Designing a nanobody against ferrous iron transport protein A

The target is ferrous iron transport protein A from Eubacteriales, a small protein associated with bacterial iron uptake.

Target sequence: MQSLWEMKVGESGTVKWMMGNSVVMEFLRRHEIKEGNLIRVFQKGKSGVIAGIGNRRFAIAGEVAERIKI

Starting nanobody: QVQLVESGGALVQPGGSLRLSCAASGFTLSDSIERWYRQAPGKEREWVAAIGSDGGDTTYEDSVKGRFTISRDDARNTVYLQMNSLKPEDTAVYYCAAIRFPNPYVIPEGDLKTHWGQGTQVTVSS

The predicted pose of the binder on its target:
Amino acid sequence: MQSLWEMKVGESGTVKWMMGNSVVMEFLRRHEIKEGNLIRVFQKGKSGVIAGIGNRRFAIAGEVAERIKI
Amino acid sequence: QVQLVESGGALVQPGGSLRLSCAASGFTLSDSIERWYRQAPGKEREWVAAIGSDGGDTTYEDSVKGRFTISRDDARNTVYLQMNSLKPEDTAVYYCAAIRFPNPYVIPEGDLKTHWGQGTQVTVSS
């Protein structure tokens, strides 16, 4: 099973499910980072990724990205 | 104190090559995302290239693809920009930027704090 954290830069994947802190998950869903939506990784750091949906990009901490399954 | 210092800017003829350096102090580059930007006279600062923590995740603005190469040397805490086949349109002040992940677990990219260097001038004379 792959998570957003394990995706390569330039790859896209459909979010299959997410889990974690409810406030963080609600923020993600409000911004269309949710089950069924296509997400792409643009850049990776040691502790997080830059990823996005459509024209919107977000910095997502690694521990959150691990909980977003592709 | 966190500091980024660019160097290597010079006057170069069209078709020439130049290598820029960005040395970091006060923090470890491996803890951040590194990018190069440039600003031509009278224009807004624009993104040029980005590199991930392992050096294999490089991306480029379309006009520099195939000509510019971003790289990193974690032992020297330094990021580089190799610029080949330079054109007059590449004339700009080049800035190194380091972006550290914020304490909220997720944040829109536009809200990230970016640490900037002072810039280094690259001039390509026709």

Numbering is sequential along each chain, with no antibody scheme. The site has two neighboring parts. The nanobody's CDR1 and CDR2 meet a hairpin running from target F42 to I50. Its CDR3 pairs, backbone to backbone, with the target strand from R57 to A61, and reaches the helical target residues V24, F27, L28 and V64.

Every structure and binding outcome here comes from prediction, not measurement. Each design makes changes to the best nanobody so far, called the incumbent.

Against this target, S30→W/A50→Y is predicted to be unfavorable. Binder S30 only grazes target K46, as binder A50 does target Q43, and with two large aromatics in their place the nanobody has no reliable pose. Crowding is one possible cause. The starting design remains the incumbent.

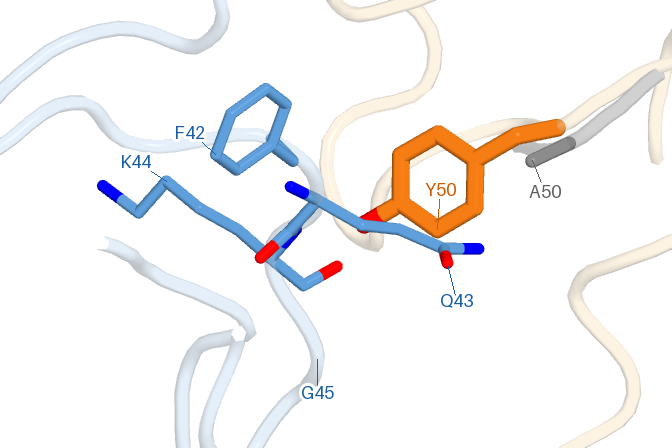
A50→Y laid onto the earlier pose, with the old side chain gray, the new one orange and target F42 to G45 blue. The close-ups each come from a single predicted structure, whose polar contacts are dashed; the text goes by what most predictions agree on, which may be fewer bonds.

D57→L/F101→Y/P102→S seems to hurt predicted binding. Binder D57 rests on target V9, F101 lies against the hairpin and target A59, and P102 has no stable partner. The variant cannot be placed with confidence, so the fate of those contacts is unknown.

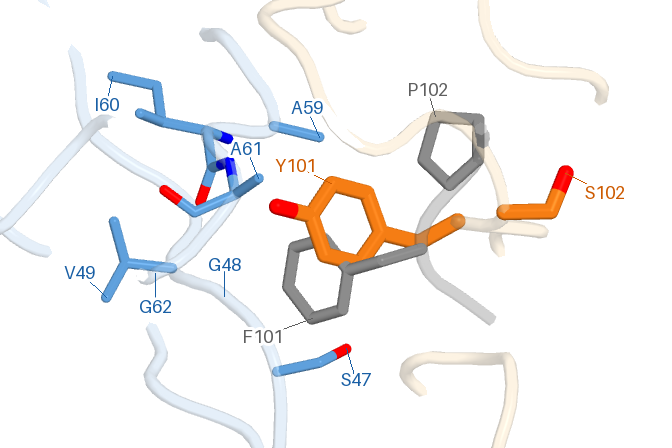
F101→Y/P102→S near target S47 to V49 and A59 to G62.

It seems that D57→Y/Y105→P/L112→M, placed in the incumbent, is unfavorable to modelled binding. Binder Y105 has a backbone hydrogen bond with target A61, while D57 and L112 touch target V9 and A59. No dependable pose emerges. Proline lacks an amide hydrogen and may disturb the strand pairing, though its effect is not isolated.

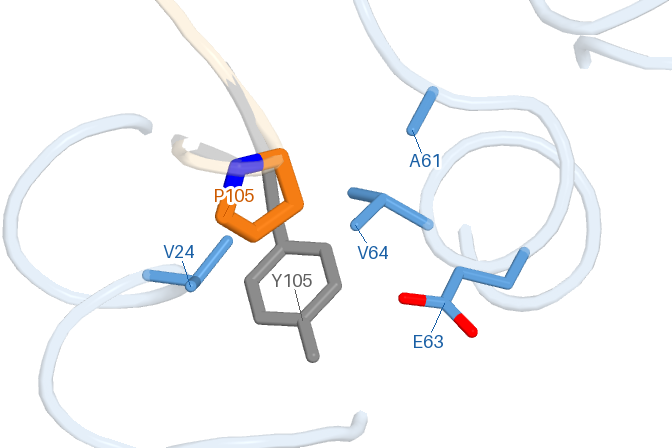
Y105→P with target V24, A61, E63 and V64.

For D31→E/R35→M, the prediction is unfavorable. Binder D31 forms a salt bridge with target K46, and R35 hydrogen-bonds to target Q43. Glutamate keeps the charge, but methionine cannot replace arginine as a donor, which may be why the pose becomes uncertain.

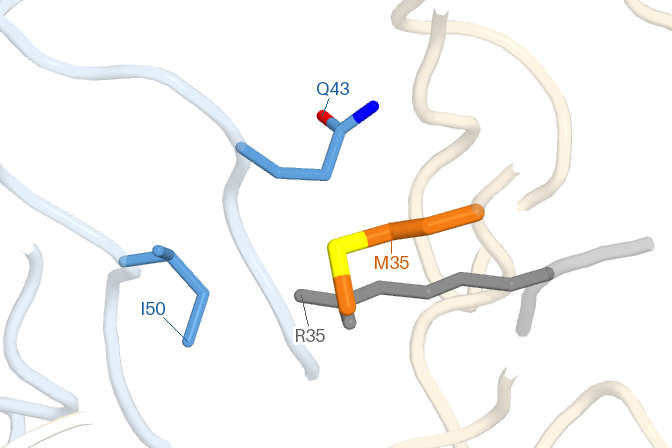
R35→M with target Q43 and I50.

F101→M/N103→F seems to help predicted binding greatly. Binder N103 has no steady contact, whereas F103 takes over target G48, V49, I50 and A59 from the old F101. M101 lies along target G45, K46 and S47. Together they appear to cover the hairpin's turn while keeping a ring on its hydrophobic face. This design becomes the incumbent.

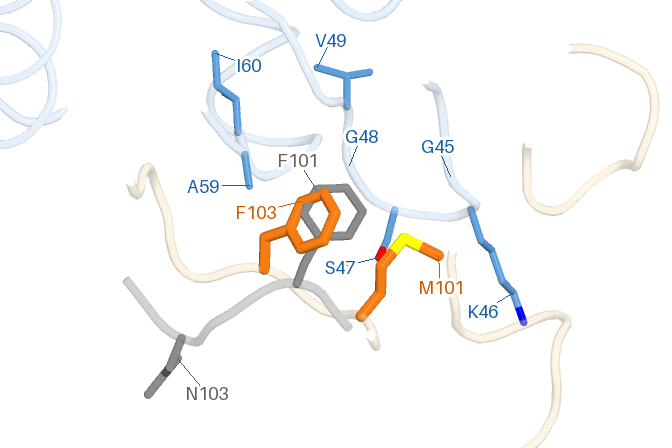
F101→M/N103→F with target G45 to V49, A59 and I60.

Placed in the incumbent, V106→N/P108→N looks strongly unfavorable to computed binding. Between them, binder V106 and P108 cover target F27, L28 and F58. The variant has no trustworthy pose, plausibly because polar amides are costly to bury on this greasy patch.

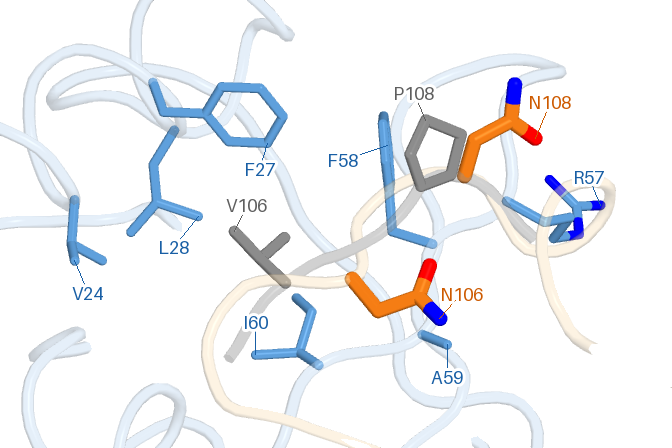
V106→N/P108→N near target F27, L28 and F58.

Against the target, F103→H/Y105→F is predicted to be very unfavorable. Binder H103 loses the packing F103 provides, and M101 leaves the turn for target G48, V49 and I50. Binder F105 keeps its backbone bond and target V24 but loses E63 and V64. Undoing the arrangement at 101 and 103 is a likely cause, although either change may contribute.

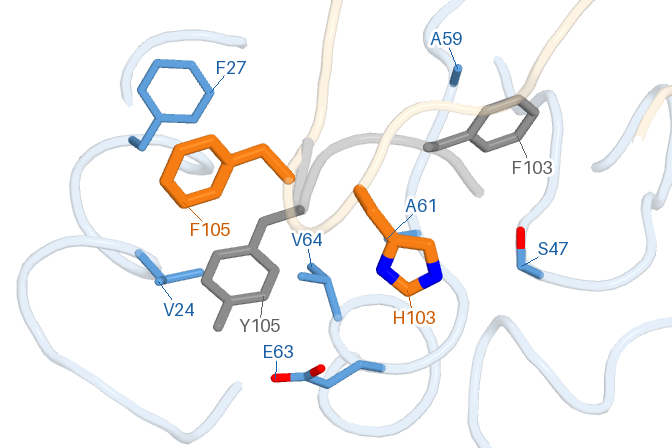
F103→H/Y105→F near target V24, A59, A61 and V64.

D31→Y/R35→H/Y105→A seems to hurt predicted binding badly. It removes the charge that pairs with target K46, the arginine that bonds to Q43 and the ring that lies on V24, E63 and V64. With no reliable pose, the blame cannot be divided.

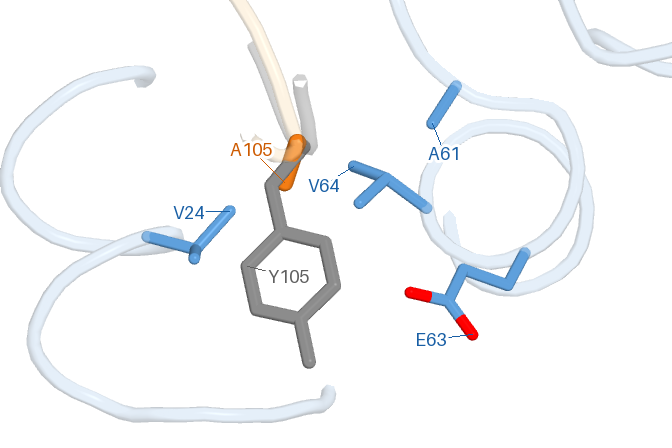
Y105→A with target V24, A61, E63 and V64.

It seems that Y105→L/I107→V/L112→M is inconsequential for modelled binding. Binder L105 and V107 keep their backbone bonds to target A61 and A59, and M112 still touches A59. Position 105 gives up target V24 and E63, while binder F103 gains I60. The tyrosine ring thus appears dispensable, but the incumbent stays.

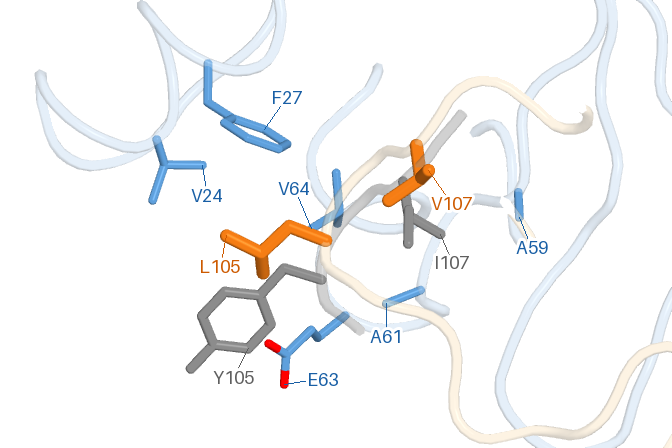
Y105→L/I107→V near target V24, A59, A61 and V64.

For R35→Y/I51→V, the prediction is strongly unfavorable. Target Q43 loses its hydrogen bonds from binder R35 and from the backbones of E34 and I51. Y35 merely brushes target I50, and V51 hardly reaches Q43. New contacts from binder I33 to target K44 and G45 apparently cannot replace that polar network.

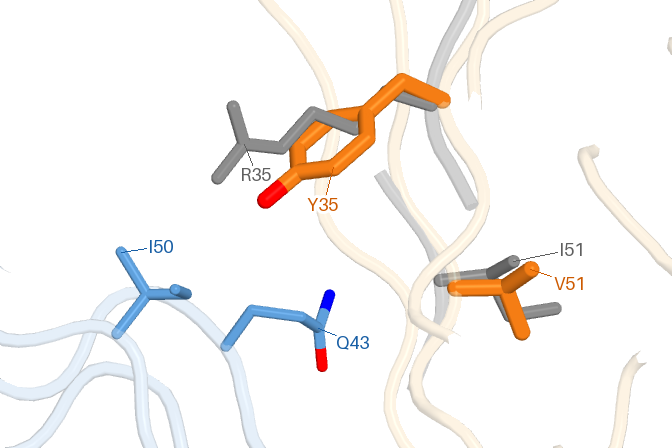
R35→Y/I51→V with target Q43 and I50.

E34→H/M101→Q seems not to matter for predicted binding. Binder position 34 holds target Q43 through its backbone, which histidine can also do. Q101 adds hydrogen bonds to the backbone of target K46 and S47, but binder D31 loses its salt bridge. Gain and loss may cancel, and neither change is kept.

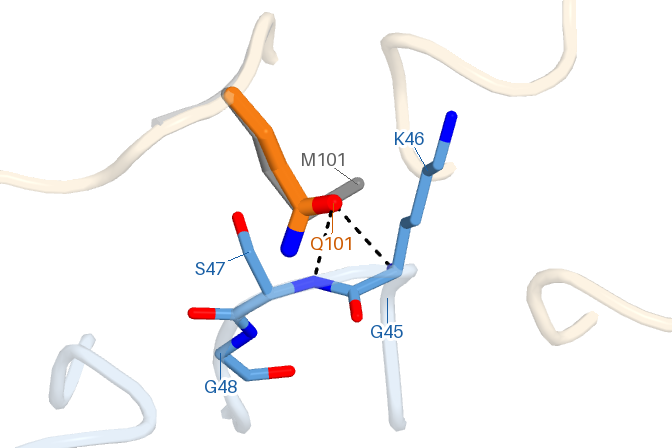
M101→Q with target G45 to G48.

Placed in the incumbent, I33→F/E34→T/I107→V appears favorable to computed binding. Binder I33 touches only target Q43 and I50, while F33 adds K44, G45, G48 and V49. Binder F103 shifts from the hairpin to target I60 and A61, and T34 and V107 keep the existing backbone bonds. A flat ring probably suits the exposed backbone around the glycines, though no change is tested alone. All three are carried forward.

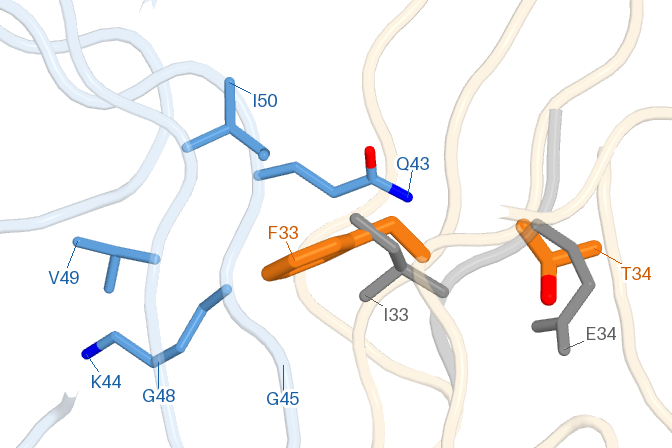
I33→F/E34→T with target Q43 to G45 and G48 to I50.

Against the target, S30→M/R35→E/G52→A is predicted to be very unfavorable. Binder S30 and G52 only skim target K46 and K44, whereas R35 bonds to Q43. The pose is now uncertain. Losing the arginine donor could explain this, as could added bulk near the hairpin.

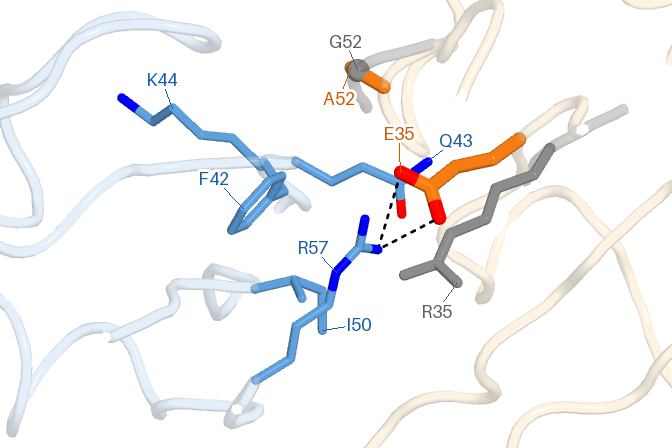
R35→E/G52→A near target Q43, K44, I50 and R57.

V106→S/P108→N seems to hurt predicted binding. Packing against target F27, L28 and F58 gives way to backbone bonds from binder S106 and N108 to target A61 and A59. CDR3 appears to slip along the strand, with binder P102 replacing F103 on target A59 and I60. This again suggests that the patch prefers nonpolar partners.

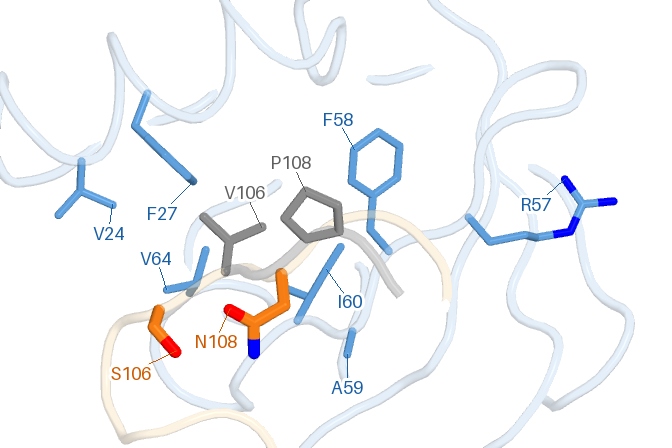
V106→S/P108→N near target F27, F58, A59 and I60.

It seems that F33→Y/I51→T is strongly unfavorable to modelled binding. Binder Y33 hydrogen-bonds to the backbone of target G48 and V49 where F33 simply packs, T51 keeps the backbone bond to target Q43, and binder T59 gains target V9. These contacts do not explain so large a loss. Burying a new hydroxyl at either position may cost more than it returns.

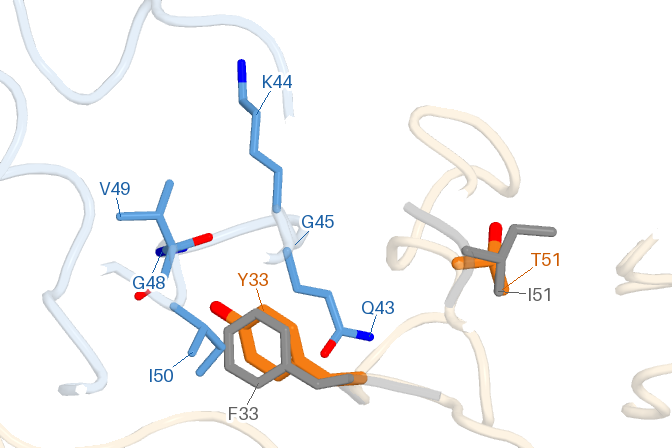
F33→Y/I51→T near target Q43, G48, V49 and I50.

For I99→L/P102→N/Y105→G, the prediction is favorable. Binder G105 keeps the backbone bond to target A61 while shedding the ring's contacts. Neither L99 nor N102 has a steady partner, much like the residues they replace. Binder V106 loses target F58, and R35 comes near the like-charged target R57. The contacts do not account for the gain, which may lie in loop shape. All three changes are kept.

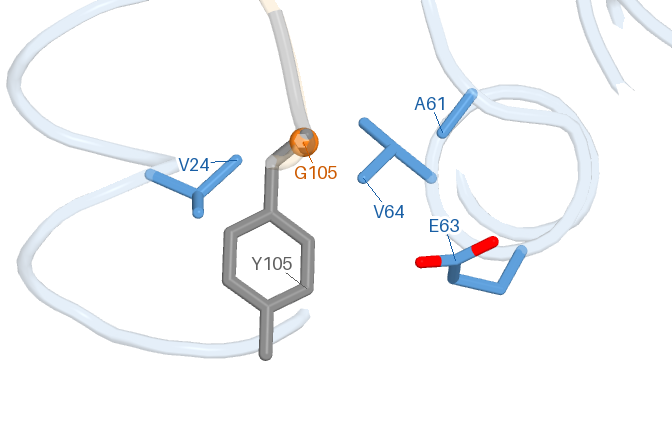
Y105→G with target V24, A61, E63 and V64.

R35→T/S53→Y/T59→P seems to hurt predicted binding severely. Binder R35 bonds to target Q43, S53 fits against the turn with bonds to the backbone of K44 and K46, and T59 lightly touches target V9 and F42. No reliable pose remains. A shorter donor, a bulky ring or a proline in a strand could each be responsible.

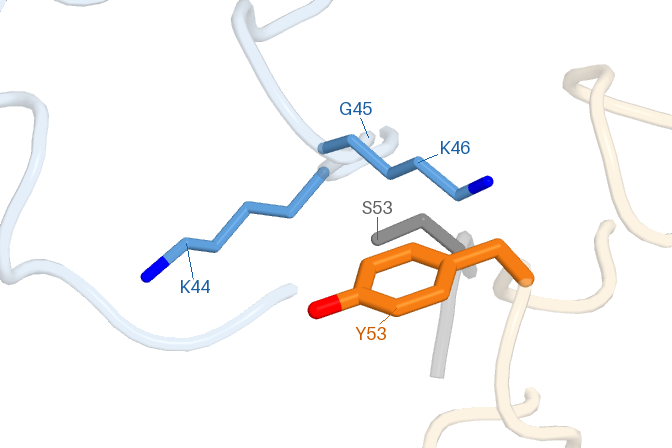
S53→Y with target K44, G45 and K46.

The best design overall carries I33→F/E34→T/I99→L/F101→M/P102→N/N103→F/Y105→G/I107→V. It has a confidently modelled interface and is predicted to bind far better than the start.

Final nanobody: QVQLVESGGALVQPGGSLRLSCAASGFTLSDSFTRWYRQAPGKEREWVAAIGSDGGDTTYEDSVKGRFTISRDDARNTVYLQMNSLKPEDTAVYYCAALRMNFPGVVPEGDLKTHWGQGTQVTVSS

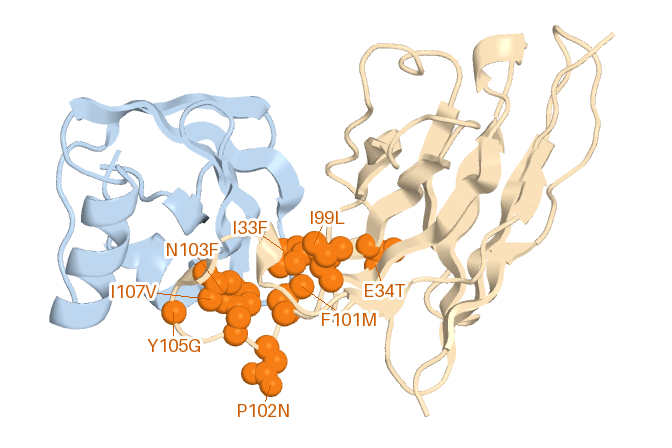
The final complex, with the target pale blue, the binder pale orange and side chains that differ from the start as orange spheres.

At the hairpin, the predictions favor a polar network around target Q43, built from binder R35 and the backbones of 34 and 51, with D31 and S53 beside target K46. They also favor broad coverage, with binder F33 on the hairpin's face, methionine or glutamine at 101 on its turn, and F103 on the neighboring strand.

Along that strand, they favor backbone pairing through binder 105, 107 and 109. Position 105 needs no large side chain, and 107 accepts isoleucine or valine. Nonpolar binder V106 and P108 suit the patch of target F27, L28 and F58.

The predictions argue against replacing binder R35, putting polar residues at 106 and 108, or adding hydroxyls at 33 and 51. Histidine at 103, proline at 105 and bulky rings at 50 or 53 also appear only in poorer designs. Since every change comes with others, these warnings apply most firmly to the combinations tried.